Side-chain substitutions in a nanobody directed at a Deinococcus DinB-like protein

The starting design was a 119-residue nanobody, placed against a DinB-like domain-containing protein from Deinococcus. Every structure and binding outcome described here was computed, and none was measured in an experiment. Residues were numbered sequentially along each chain, not by an antibody scheme.

Target sequence: MPEELAHYRSRGARALVLLHEQQLRQCVEAVKQAKAQGISLPITAEEHYQSLDVLLHHILRSARIYLLRICQNLKLPTPEIGPVPDIGNLPTQTDQYLDDLLARWRLPLAAVTDAQMEPDPELYFAGMPYWVDAMLEHAVMHPVRHEFQLRELMRQG

Starting nanobody: EVQLVESGGGLVQPGGSLRLSCAASGRTDDIDYVGWFRQAPGQEREFVALIDLLFDVTDYSDSAKGRFTISRDNAKNTVYLQMNSLKPEDTGVYFCAADVVTGRRYEYWGQGTQVTVSS

The nanobody sat across target helices and neighbouring loops. In CDR1, D30 and D32 formed salt bridges with target R64 and R69, while D29 and I31 made backbone hydrogen bonds to target R61. In CDR2, D52 also paired with target R69, L54 lay against target S62, I65, Y66 and R69, and F55 rested on target Y66, M128, Y130 and H138. In CDR3, V101 met target L68 and R69. Each trial was made from, and compared with, the best design so far, called the reference.

Trial 1 combined F55→L in CDR2 with D99→N in CDR3, and predicted affinity went up sharply. The smaller leucine kept only target Y66 from the patch that phenylalanine had covered. D99 had made no stable contact, whereas the neutral amide of N99 hydrogen-bonded to target Q72. Elsewhere, binder D32 gained packing against target R69, and an unfavourable approach between binder R27 and target R64 disappeared. This trial alone could not divide the credit. Both substitutions were carried into the new reference.

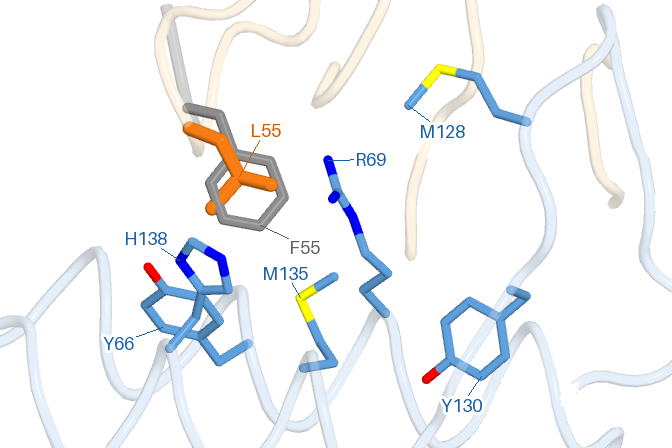
F55→L among target Y66, R69, M128, Y130, M135 and H138, with the old side chain gray, the new one orange and target residues blue. These views use one predicted model apiece and draw its polar contacts as dashes; some don't hold up in repeat predictions, and the text doesn't count them.

Trial 2 made N99→K, and this sequence was predicted to bind more loosely. The hydrogen bond to target Q72 vanished, lysine found no lasting partner, and binder D32 lost its packing on target R69. A short amide, able to donate and accept hydrogen bonds, apparently suited this spot better than a long cation. N99 stayed.

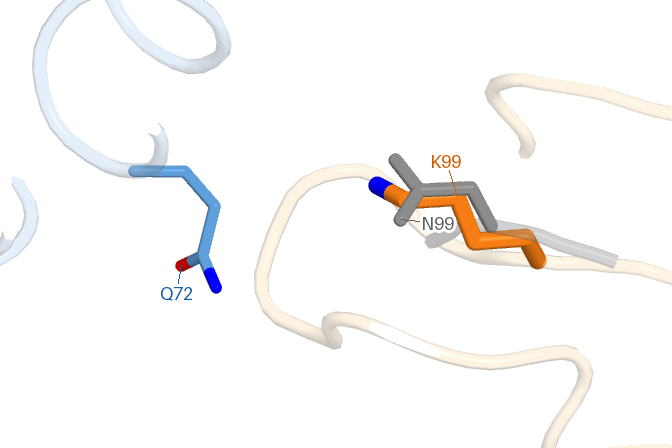
N99→K beside target Q72.

Trial 3 gave the binder R104→E in CDR3, which made it likely to bind far better. Both side chains merely grazed target Q72, so direct contacts did not explain the gain. One possible reason was that reversing the charge made the binder more complementary to a site containing target R61, R64 and R69. E104 joined the reference.

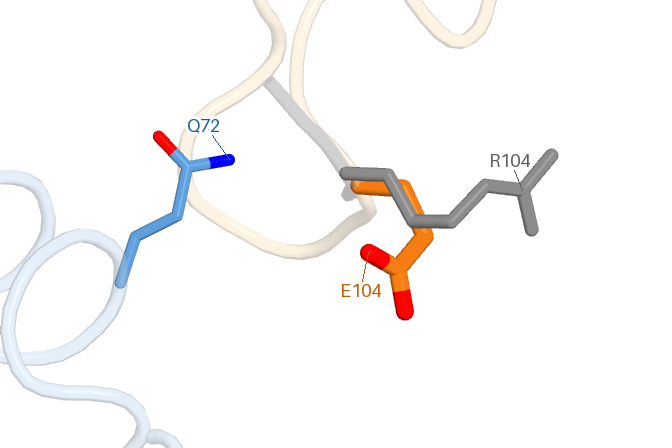
R104→E near target Q72.

Trial 4 introduced Y33→L in CDR1 and R105→K in CDR3, and the nanobody became a much weaker binder in the prediction. Y33 had only brushed target R69 in the reference, while L33 settled against target F125 and A126. R105 had hydrogen-bonded to target N73, but K105 held no consistent contact, and the bonds from binder N99 and the V100 backbone to target Q72 went too. New nonpolar packing thus coincided with a loss of polar attachments. The pair was discarded.

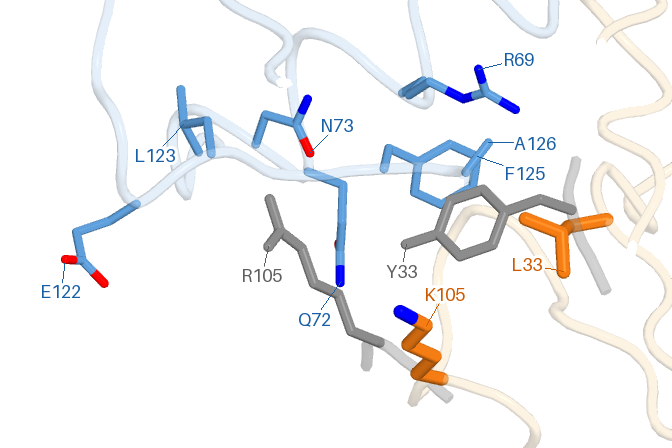
Y33→L and R105→K with target R69, Q72, N73, F125 and A126.

In trial 5, with D32→A in CDR1 and L55→Y, the modelled association was far weaker than in the reference. Alanine still touched target R69 but lost the salt bridge and backbone hydrogen bond to it. L55, by then lying on target Y66, M135 and H138, gave way to a tyrosine that covered target Y66, M128, Y130 and H138 and hydrogen-bonded to the histidine. Binder L54 came off target S62 and R69, and the G103 backbone lost its bond to target Q72, although T102 gained target L68. The missing charge, the larger ring or both could have been responsible. Neither substitution was kept.

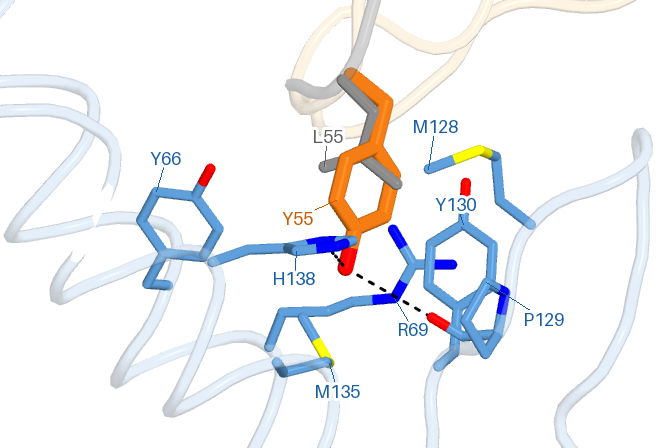
L55→Y among target Y66, R69, M128, Y130, M135 and H138.

Trial 6 tested R105→K alone, and predicted affinity fell steeply. Again the hydrogen bond to target N73 disappeared, along with those from binder N99 and V100 to target Q72, and binder T102 also left target T78. Lysine preserved the charge, so the important feature was probably the flat guanidinium group of arginine, with its reach and multiple donors, which seemed to steady the surrounding CDR3 contacts. This substitution was enough to account for the loss in trial 4. R105 remained.

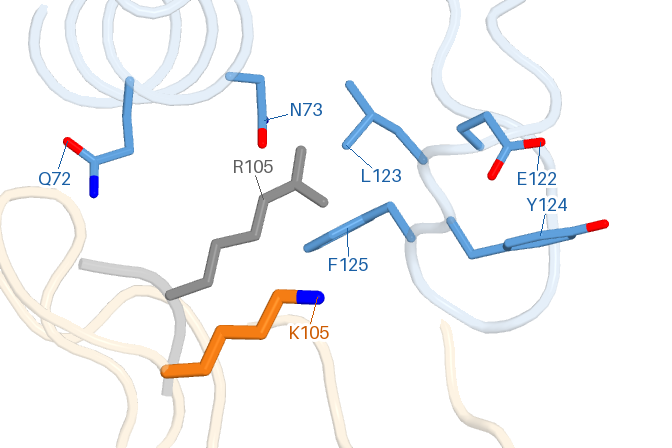
R105→K with target Q72, N73 and E122 to F125.

Trial 7 paired D32→G with V101→Q in CDR3, and the sequence was expected to bind much more loosely. D32 had supplied its salt bridge to target R69, and V101 had fitted against target I65, L68 and R69. The variant had no reliable modelled placement, so its contacts could not be read. Removing a counter-charge and putting a polar amide on a largely nonpolar surface were both plausible causes. The reference stood.

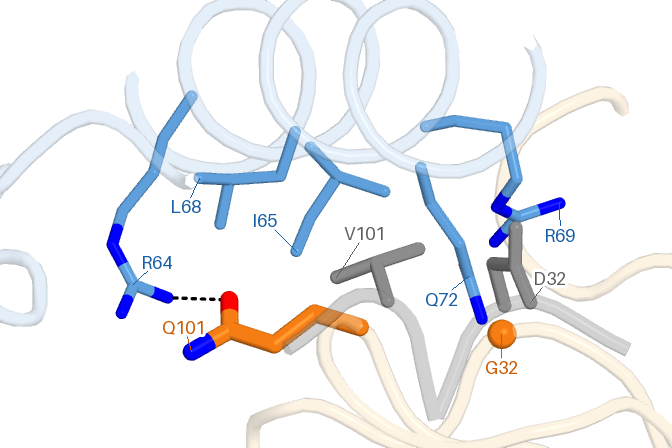
D32→G and V101→Q with target R64, I65, L68, R69 and Q72.

Trial 8 restored the original residue with L55→F, leaving a design likely to bind far worse. Phenylalanine retained leucine's contacts with target Y66, M135 and H138 and added target M128 and Y130, so broader contact did not mean a better prediction. The contacts offered no clear cause, though a rigid ring may have fitted less comfortably than a compact branched chain. The result suggested that F55→L had contributed in trial 1, and L55 was retained.

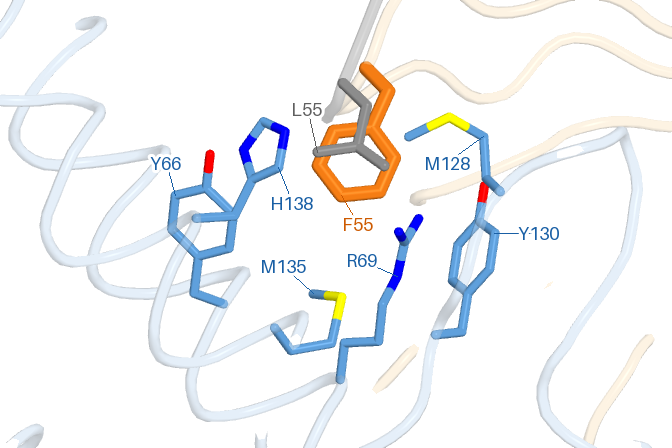
L55→F among target Y66, R69, M128, Y130, M135 and H138.

Once trial 9 introduced L50→G in CDR2, the design became a far weaker predicted binder. L50 had packed against target loop residues A126 and M128, and without that side chain the complex could not be placed with confidence. Glycine presumably left a nonpolar gap and may also have loosened the nanobody's own structure. L50 stayed.

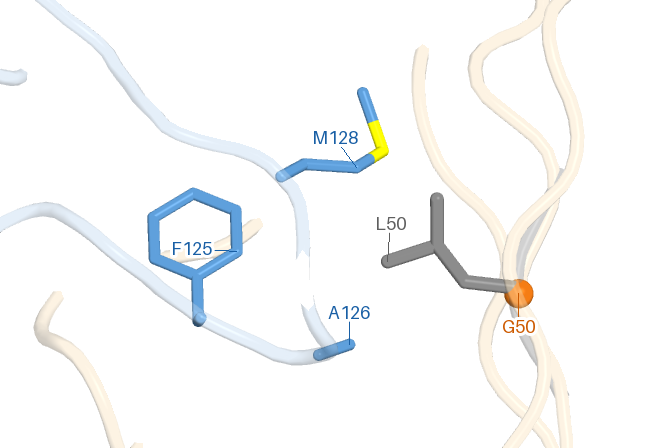
L50→G laid onto the earlier design's pose, with target F125, A126 and M128.

In trial 10, with Y106→F in CDR3, computed binding was much weaker than in the reference. Y106 had no persistent contact with the target, yet removing its hydroxyl left the binding position uncertain. The interface contacts did not explain this, and the substitution was not adopted here.

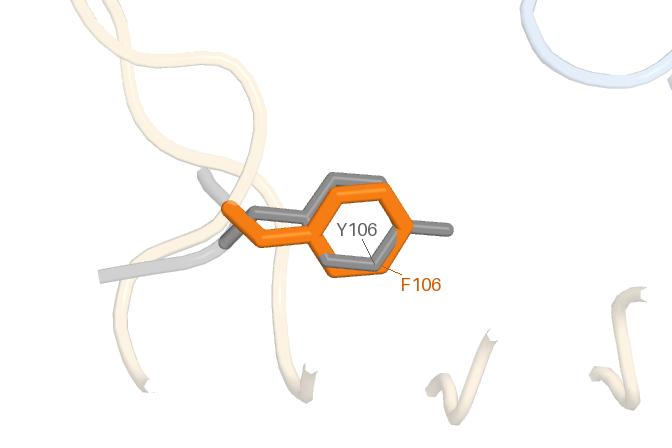
Y106→F laid onto the earlier design's pose, with no target residue close enough to draw.

Trial 11 combined Y33→F with D52→T in CDR2, and predicted affinity dropped a long way. Y33 had scarcely met target R69, whereas D52 had formed a salt bridge with it and packed on target M128. No trustworthy arrangement emerged for the variant. Since threonine could not replace that charge, D52→T was the likelier cause, but it was never tested alone. Both were dropped.

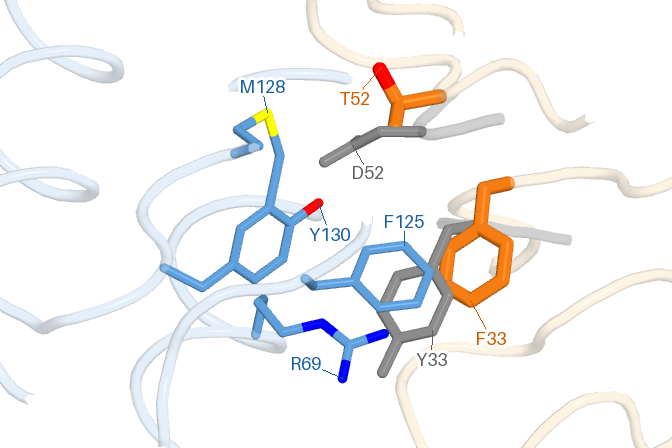
Y33→F and D52→T with target R69, F125, M128 and Y130.

The sequence in trial 12 carried D29→Y in CDR1 and R105→D, and was predicted to bind far more loosely. D29 had made a backbone hydrogen bond to target R61, and R105 had bonded to target N73. The variant's placement was too uncertain to interpret. A short acid could hardly stand in for arginine's donors, consistent with the lysine result, although the bulky tyrosine may also have mattered. The reference was unchanged.

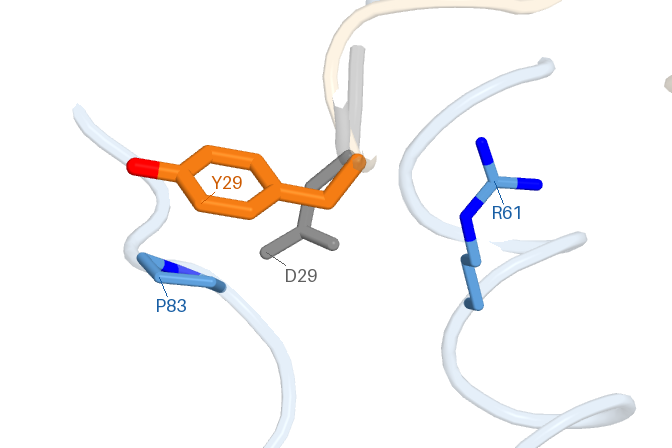
D29→Y laid onto the earlier design's pose, with target R61 and P83.

Given L55→Q and V101→S in trial 13, the nanobody was expected to bind much worse. Glutamine packed on and hydrogen-bonded to target H138 but gave up target Y66 and M135. Serine kept target L68 while losing I65 and R69. Both positions had exchanged nonpolar packing for polarity, and the new hydrogen bond apparently did not compensate. Their separate effects were unknown, and neither was kept.

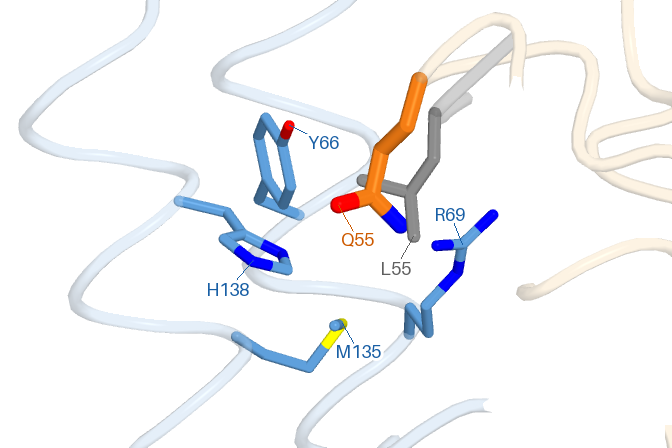
L55→Q with target Y66, R69, M135 and H138.

With D30→G in CDR1, trial 14 produced a much weaker predicted binder. The salt bridge to target R64 was lost, and glycine made only glancing contact with target R64 and I65, while binder L55 picked up target Y130. The lost charge pair was the simplest explanation, perhaps aided by extra loop flexibility. D30 remained.

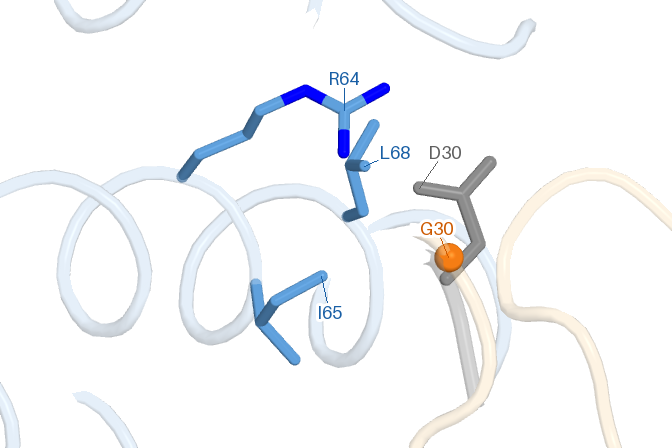
D30→G with target R64, I65 and L68.

In trial 15, with Y33→L and Y106→F, the modelled association was stronger than in the reference. Where Y33 had skimmed target R69, L33 packed against the ring of target F125, and binder T102 gained contact with target L68. F106, like Y106, stayed without a regular target partner. Because Y106→F alone had fared badly, the leucine was the more plausible source of the gain, but it was never isolated and the two may have depended on each other. Both were carried forward.

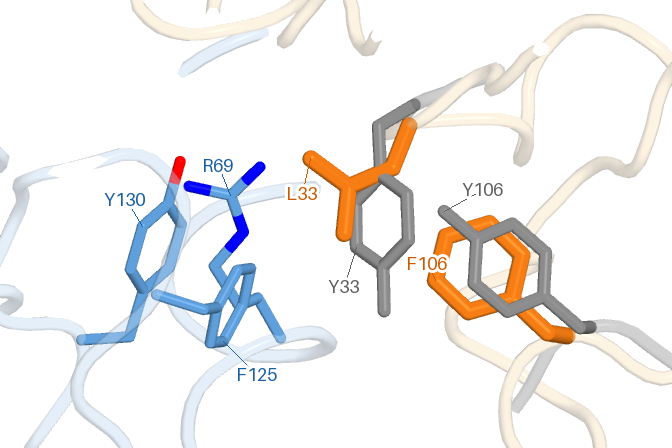
Y33→L and Y106→F with target R69, F125 and Y130.

This last design was the best overall, with a confidently modelled interface and far better predicted binding than the start. It contained Y33→L, F55→L, D99→N, R104→E and Y106→F.

Final nanobody: EVQLVESGGGLVQPGGSLRLSCAASGRTDDIDLVGWFRQAPGQEREFVALIDLLLDVTDYSDSAKGRFTISRDNAKNTVYLQMNSLKPEDTGVYFCAANVVTGERFEYWGQGTQVTVSS

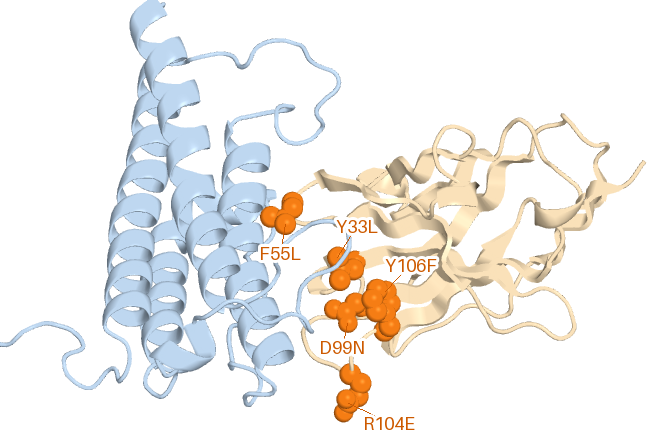
The whole final complex, with the target pale blue, the binder pale orange and side chains differing from the start as orange spheres.

Against this target, the predictions favoured acidic side chains facing the helical arginines: binder D30 for target R64, and D32 and D52 for target R69, though the latter two were changed only in pairs. They favoured aliphatic packing from binder L33 and L50 at the target's F125 loop, L54 and L55 around target Y66, and V101 on target I65 and L68. At target Q72 and N73 they favoured hydrogen bonds from binder N99, R105 and the CDR3 backbone, with glutamate preferred to arginine at nearby binder position 104. They argued against glycine at binder positions 30 and 50, lysine at 99 or 105, an aromatic ring at 55, and Y106→F on its own. Less certainly, they also discouraged polar replacements for binder L55 and V101, even when these offered a new hydrogen bond.